Substitutions in a nanobody against a BC1872 family protein

Target, a BC1872 family protein from Paenibacillus: MTPEQLLALEPGRELNRLVALKVMGYEQSRFQVGYVRKGAYATYPKHYSSDISAAWEVVERFPIVNLSRIEIFEGNYHHAVEIYADSETNEPSMVEAHTAPEAICKAALLAVMDKEE

Starting binder, a 123-residue nanobody: QVQLVESGGGLVQAGGSLRLSCAASESLSSIDAIGWFRQAPGPEREFVATILLSSGLTYYRNSVKGRFTISRDNAKNTVYLQMNNMKPEDTAVYYCAAVVNSRYINKNSYDYWGQGTQVTVSS

The predicted pose of the binder on its target:
Amino acid sequence: MTPEQLLALEPGRELNRLVALKVMGYEQSRFQVGYVRKGAYATYPKHYSSDISAAWEVVERFPIVNLSRIEIFEGNYHHAVEIYADSETNEPSMVEAHTAPEAICKAALLAVMDKEE
Amino acid sequence: QVQLVESGGGLVQAGGSLRLSCAASESLSSIDAIGWFRQAPGPEREFVATILLSSGLTYYRNSVKGRFTISRDNAKNTVYLQMNNMKPEDTAVYYCAAVVNSRYINKNSYDYWGQGTQVTVSS
Repeated sequence: MTPEQLLALEPGRELNRLVALKVMGYEQSRFQVGYVRKGAYATYPKHYSSDISAAWEVVERFPIVNLSRIEIFEGNYHHAVEIYADSETNEPSMVEAHTAPEAICKAALLAVMDKEE
Repeated sequence: QVQLVESGGGLVQAGGSLRLSCAASESLSSIDAIGWFRQAPGPEREFVATILLSSGLTYYRNSVKGRFTISRDNAKNTVYLQMNNMKPEDTAVYYCAAVVNSRYINKNSYDYWGQGTQVTVSS
């Protein structure tokens, strides 16, 4: 999956699944369709991309996160999230989105993709 | 330093469609956002739609959501406003405006403005 393909995902099941697998340390469940697992426990991925409480768990995986919420025009908000993959990172992964949970999830996935080796 | 030229305005009957163009003097990759604003007789220009050019995110005034679509053509350095199902209340001078070199994209960041194009919707 390329960064462009990632940024094109809508909030929902696939984005939540990727966050669980790539950021939150879960593994794909063989036995329960749509579930992820960590050790012996299987669960459905949290709604990371739409629920701010779940998205905040994603934020907590990183040492430095900047979030801005700006009213462009009345009733229209722009969210930008910058995530530093670790304390030595000089260039954050940055995503703009209509909602904070979406921006958080996508910035987190980009940050871990940049550090995958 | 960016120059913007609107075109495509004119007279349209209610329920009709019109497409406005905003041609930029520079590559769209060097511009943070282009938006459309309109002014009917009255004190203030009102926001219509904007596109953030790095992310492709679009934002619309509630009264035009579902009727208007903002889009771009990078090869032509042009942003479009497709206006469908037009109503007499859409009658205004339409302006495109650009944000350049701003971390924050809000109503005060639009520093470069076109000349305006008249759109008139008859009943």

The site lies mainly on target strands carrying I70, I72, F73, H78, E96 and A97, with H98 in an adjoining loop. The binder meets it with CDR2, CDR3 and the framework residues F37 and F47. Numbering runs sequentially along each chain and follows no antibody scheme.

Every structure and effect here is computed, and none has been confirmed by experiment. Each variant is made from the current lead, initially the starting binder, and compared with it.

1. With L57->R in CDR2, the complex is predicted to be much looser than with the current lead. The binder's leucine packs against target E96, A97 and H98, while the arginine variant has no reliable placement. Despite the acidic neighbor, this spot seems to suit a compact hydrophobic group better than a long, charged one.

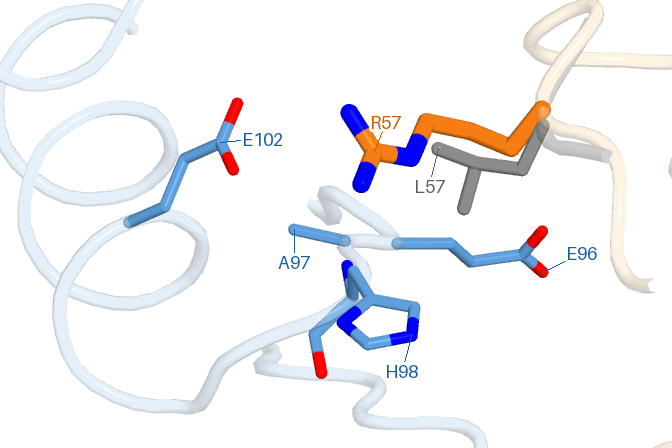
L57->R beside target E96, A97, H98 and E102, with the old side chain gray, the new one orange and target residues blue. In every panel, a dashed line is a polar contact in that particular model; a bond that most other predictions lack is treated as absent in the text.

2. The I105->M variant, altered in CDR3, is expected to bind about as tightly as the current lead. Isoleucine grazes target I70 and I72, and methionine grazes only I72. Exchanging hydrophobic side chains appears to matter little at this marginal contact, and I105 stays.

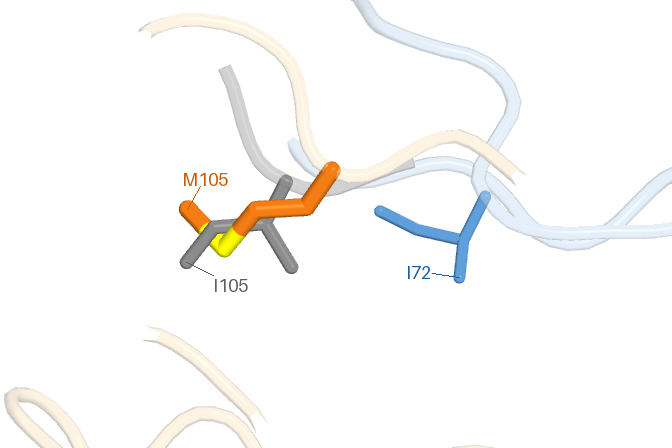
I105->M near target I72.

3. Y110->K in CDR3 makes the binder stick much less tightly, according to the model. The tyrosine rests against target F73, but the lysine variant cannot be positioned with confidence. A flexible, charged chain is plausibly a poor substitute for a ring beside phenylalanine.

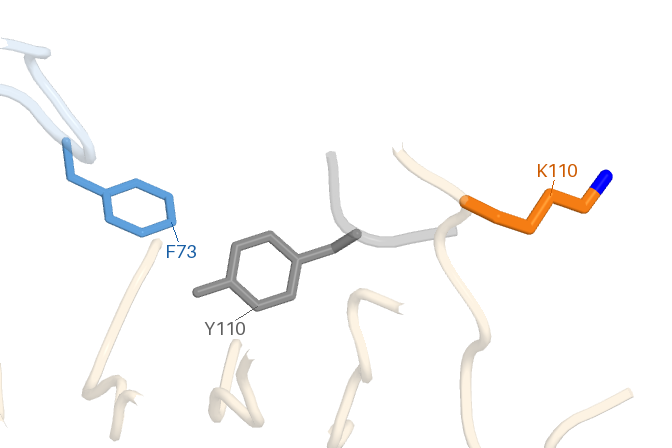
Y110->K near target F73, with the variant laid onto the earlier design's pose.

4. With Y110->D, the modelled complex is far looser than the current lead's. The ring that meets target F73 is gone again, and no trustworthy pose emerges. Since both charges fare badly, the likely problem is losing the aromatic group or placing any charge here.

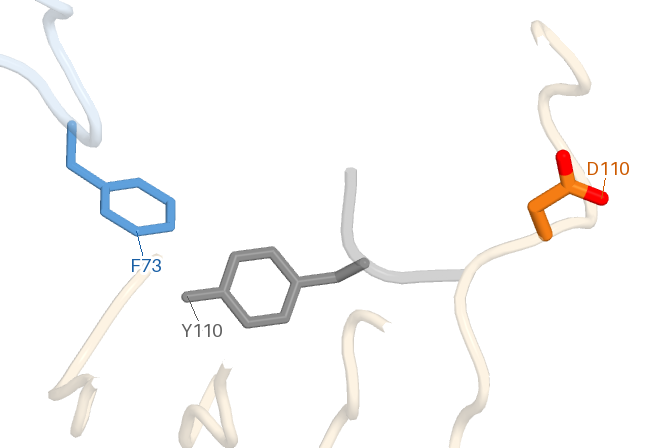
Y110->D near target F73, with the variant overlaid on the earlier design's pose.

5. The Y59->I variant, changed in CDR2, is predicted to bind far less tightly. Tyrosine spans target I72, H78 and H98, whereas isoleucine leaves the binding mode uncertain. Hydrophobicity alone seems insufficient, perhaps because a short, branched side chain lacks the ring's reach and flat face.

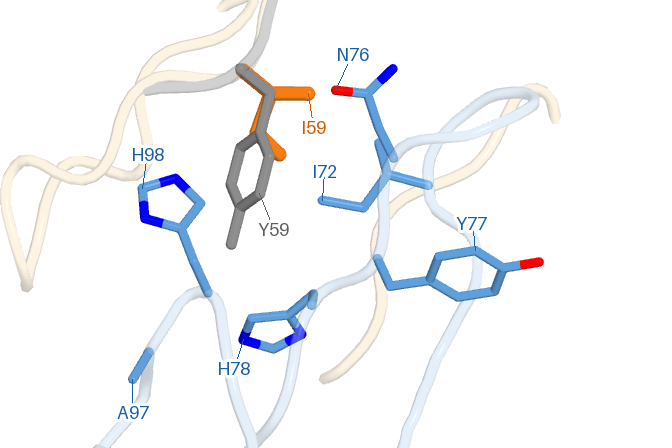
Y59->I among target I72, N76, Y77, H78, A97 and H98, with the variant laid onto the earlier design's pose.

6. N106->G in CDR3 leaves the computed grip on the target about as it was. Asparagine brushes target I70, E71 and I72, and glycine still brushes the last two. Binder Y110 also stops packing on target F73. The amide apparently contributes little, and the lead is unchanged.

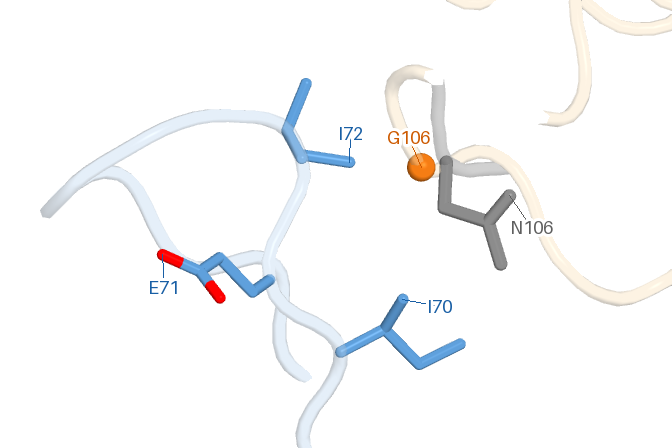
N106->G beside target I70, E71 and I72.

7. With T50->G in CDR2, the predicted complex is looser than with the current lead. Threonine only just reaches target I72, yet the glycine variant has no dependable pose. So light a contact hardly explains the loss, and threonine may instead help support the binder's own structure.

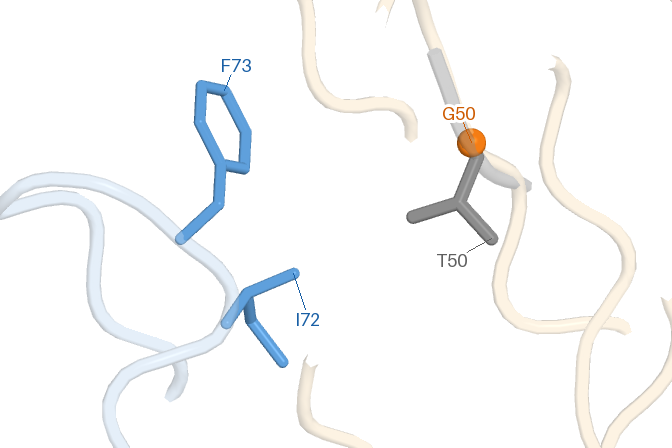
T50->G near target I72 and F73.

8. The Y59->R variant is expected to bind much more weakly than the current lead. The model finds no convincing arrangement to replace tyrosine's packing on target I72, H78 and H98. Arginine has the reach that isoleucine lacks, so the two results together suggest a need for the aromatic ring.

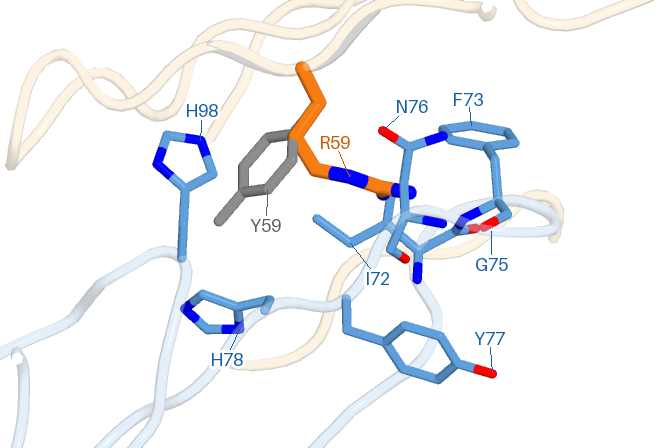
Y59->R among target I72, F73, G75, N76, Y77, H78 and H98, with the variant overlaid on the earlier design's pose.

9. L57->K makes the binder stick far less tightly in the prediction. As with arginine, leucine's fit against target E96, A97 and H98 gives way to an uncertain placement. Any attraction to the glutamate seems unable to repay the loss of nonpolar packing.

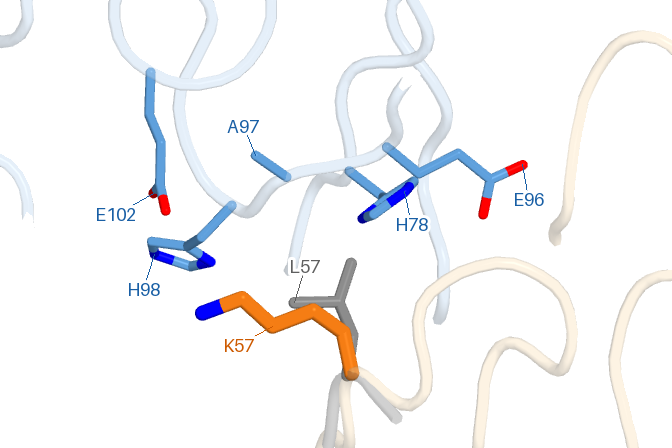
L57->K beside target H78, E96, A97, H98 and E102.

10. With I105->T, the complex is computed to be looser than the current lead's. Isoleucine lightly touches target I70 and I72, and the threonine variant yields no reliable pose. Since methionine is tolerated, this position may need a sizable nonpolar side chain even though its target contacts are faint.

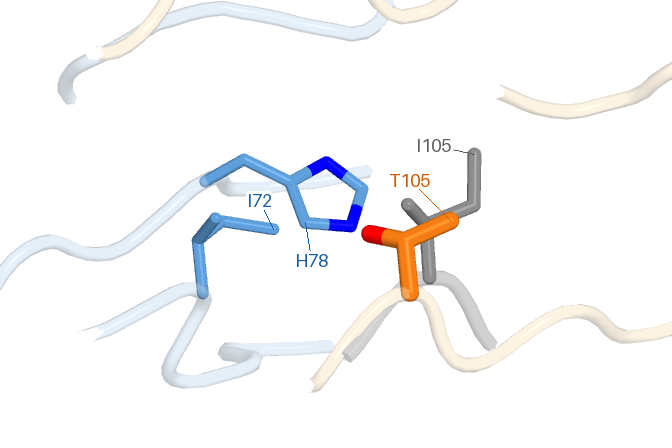
I105->T near target I72 and H78.

11. The S55->Q variant, altered in CDR2, has about the same predicted affinity as the current lead. Serine packs on target E96 and hydrogen-bonds to it. Glutamine hydrogen-bonds to the backbone of target M94 and E96 and packs on V95. These bonds may merely replace ones to water, and the substitution is not kept.

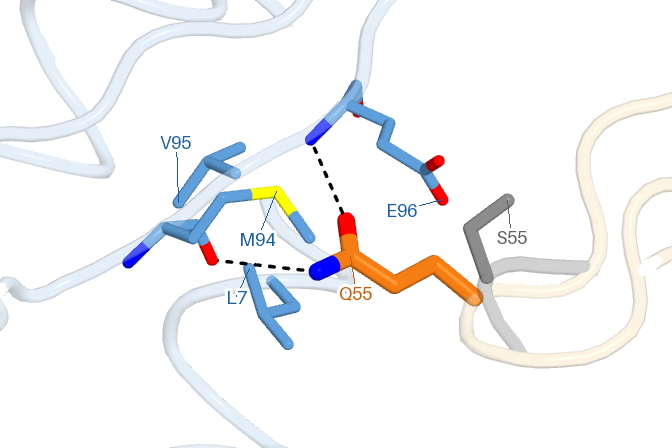
S55->Q beside target L7, M94, V95 and E96.

12. S54->E in CDR2 leaves the binder sticking about as before in the model. Serine's hydrogen bond to target E96 disappears, and glutamate finds no steady partner. Binder F37 and Y110 also lose their packing on target F73. These contacts appear dispensable, but with no gain S54 stays.

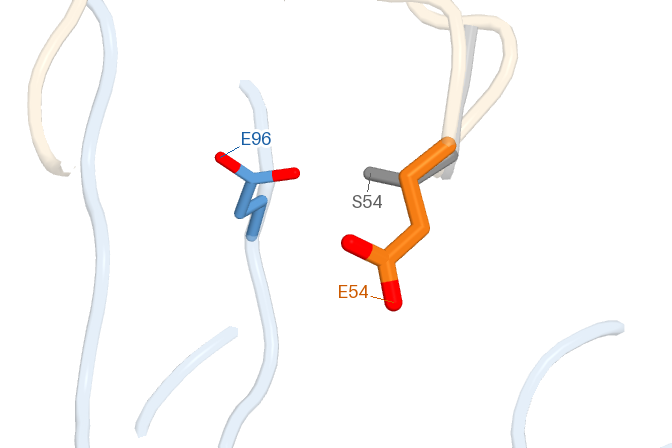
S54->E near target E96.

13. With L52->F in CDR2, the complex is predicted to be tighter, and this variant becomes the current lead. Leucine packs on target H78, while phenylalanine covers both H78 and I72, probably filling the space between them better. Binder Y59 gains a hydrogen bond to target H78, while binder F37, K107 and Y110 give up packing on target F73. The earlier sensitivity of Y110 may therefore involve more than that contact.

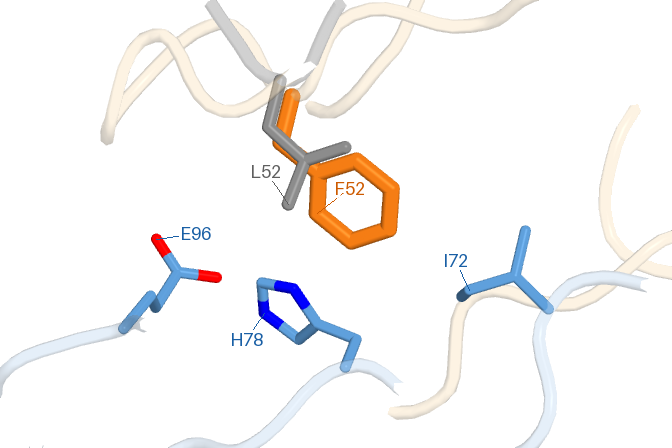
L52->F beside target I72, H78 and E96.

14. The S55->F variant is expected to bind more tightly still, and it takes over as lead. Serine's hydrogen bond to target E96 is traded for packing across target L7, M94, V95 and E96. Binder F37 and K107 return to target F73, and binder Y59 reaches target N76. Given glutamine's neutral result, covering this largely hydrophobic patch seems worth more than hydrogen-bonding along it.

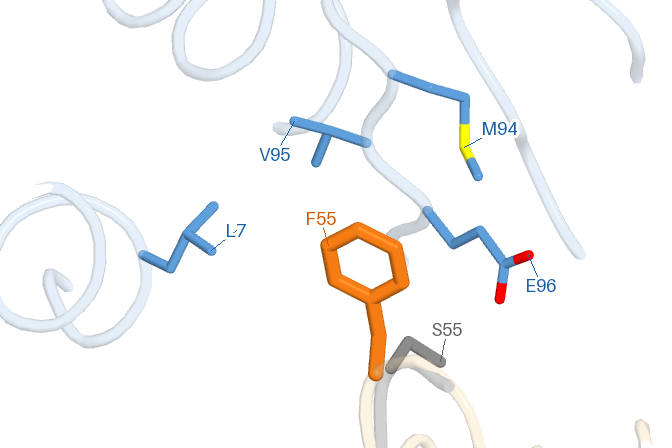
S55->F beside target L7, M94, V95 and E96.

15. L57->G makes the binder stick much less tightly than the current lead, by the model's estimate. Glycine has no side chain to lay against target E96, A97 and H98, and the pose becomes uncertain. It adds no charge, so losing leucine's packing is the simplest explanation for all three results here.

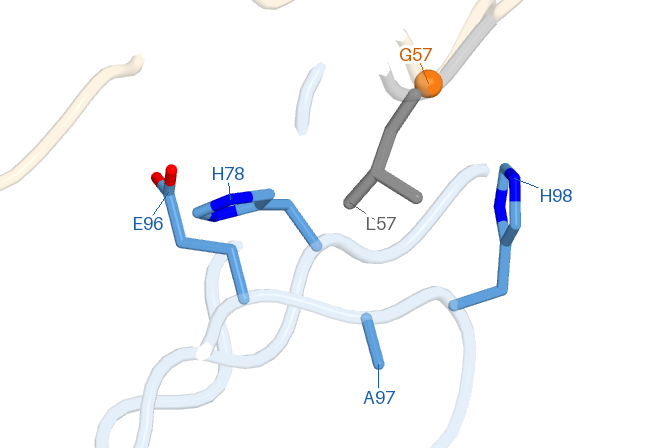
L57->G beside target H78, E96, A97 and H98.

16. With N106->D, the modelled complex is tighter, and the substitution is carried forward. Asparagine skims target I70, E71 and I72, while aspartate skims only I70. Elsewhere, binder F47 gains packing on target I72, and binder Y59 and R61 on target F73. The binder loses packing by F37 on target F73 and by Y59 on target N76, along with a backbone hydrogen bond from K107 to target I72. Aspartate's own contact does not explain the gain, which may come from a shift in how the binder sits.

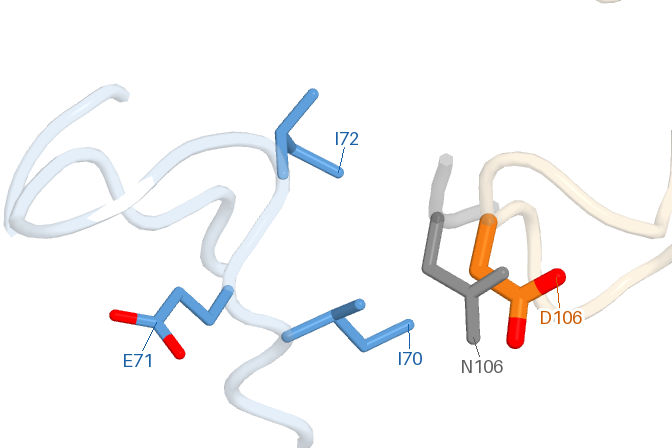
N106->D beside target I70, E71 and I72.

17. The F52->L variant, which restores the original residue, is predicted to bind far less tightly than the current lead. Both side chains pack on target I72 and H78, but their neighbors rearrange. Binder F47 leaves target I72, and binder Y59 loses its packing on target F73 and hydrogen bond to H78. In exchange, Y59 packs on target N76 and bonds to the Y77 backbone, and binder F37 returns to target F73. The larger ring may be what holds Y59 in its better position.

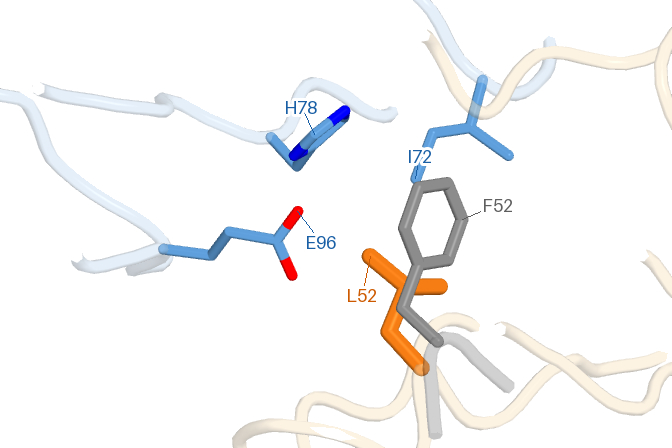
F52->L beside target I72, H78 and E96.

18. D106->G weakens the binder's predicted hold on the target. Either residue only grazes target I70, but binder Y59 loses target F73, binder Y104 loses target I70, and binder K65 no longer hydrogen-bonds to target N76. With asparagine and glycine performing alike earlier, this suggests an indirect benefit specific to aspartate, which stays.

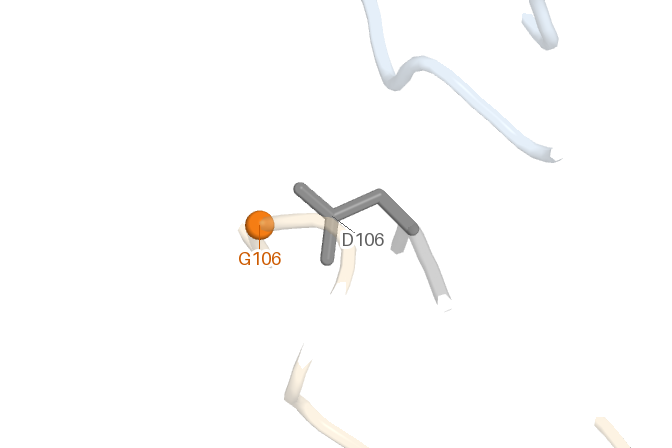
D106->G, with the old binder laid onto the new pose and no target residue close enough to draw.

The best design is the lead from variant 16, carrying L52->F, S55->F and N106->D. It is predicted to bind far better than the starting binder, with moderate confidence in the modelled interface.

Final binder: QVQLVESGGGLVQAGGSLRLSCAASESLSSIDAIGWFRQAPGPEREFVATIFLSFGLTYYRNSVKGRFTISRDNAKNTVYLQMNNMKPEDTAVYYCAAVVNSRYIDKNSYDYWGQGTQVTVSS

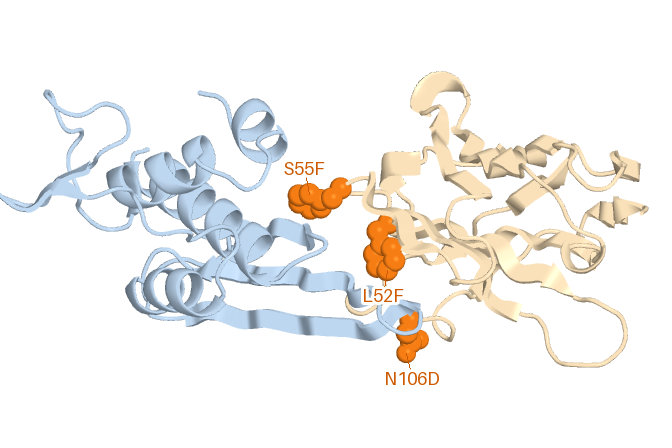
The whole final complex, with the target pale blue, the binder pale orange and side chains that differ from the start as orange spheres.

For this target, the predictions favor an aromatic, hydrophobic CDR2. Binder F52 covers target I72 and H78, F55 covers L7 and M94 through E96, and L57 lies on E96 through H98. Binder Y59 spans target I72, F73, Y77, H78 and H98 and hydrogen-bonds to H78.

Around this core, the framework's F47 and R61 pack on target F73, and its K65 hydrogen-bonds to target N76. In CDR3, Y104 packs on target S68 and I70, and R103 forms a salt bridge with target E82, although none of these positions is tested by substitution.

The predictions also favor keeping binder T50, Y110, an aspartate at 106 and a sizable nonpolar residue at 105, despite their light or intermittent contacts. They argue against positive charge or glycine at 57, losing the ring at 52 or 59, and either charge at 110. Hydrogen bonds from 54 and 55 appear to count for less than well-fitted packing.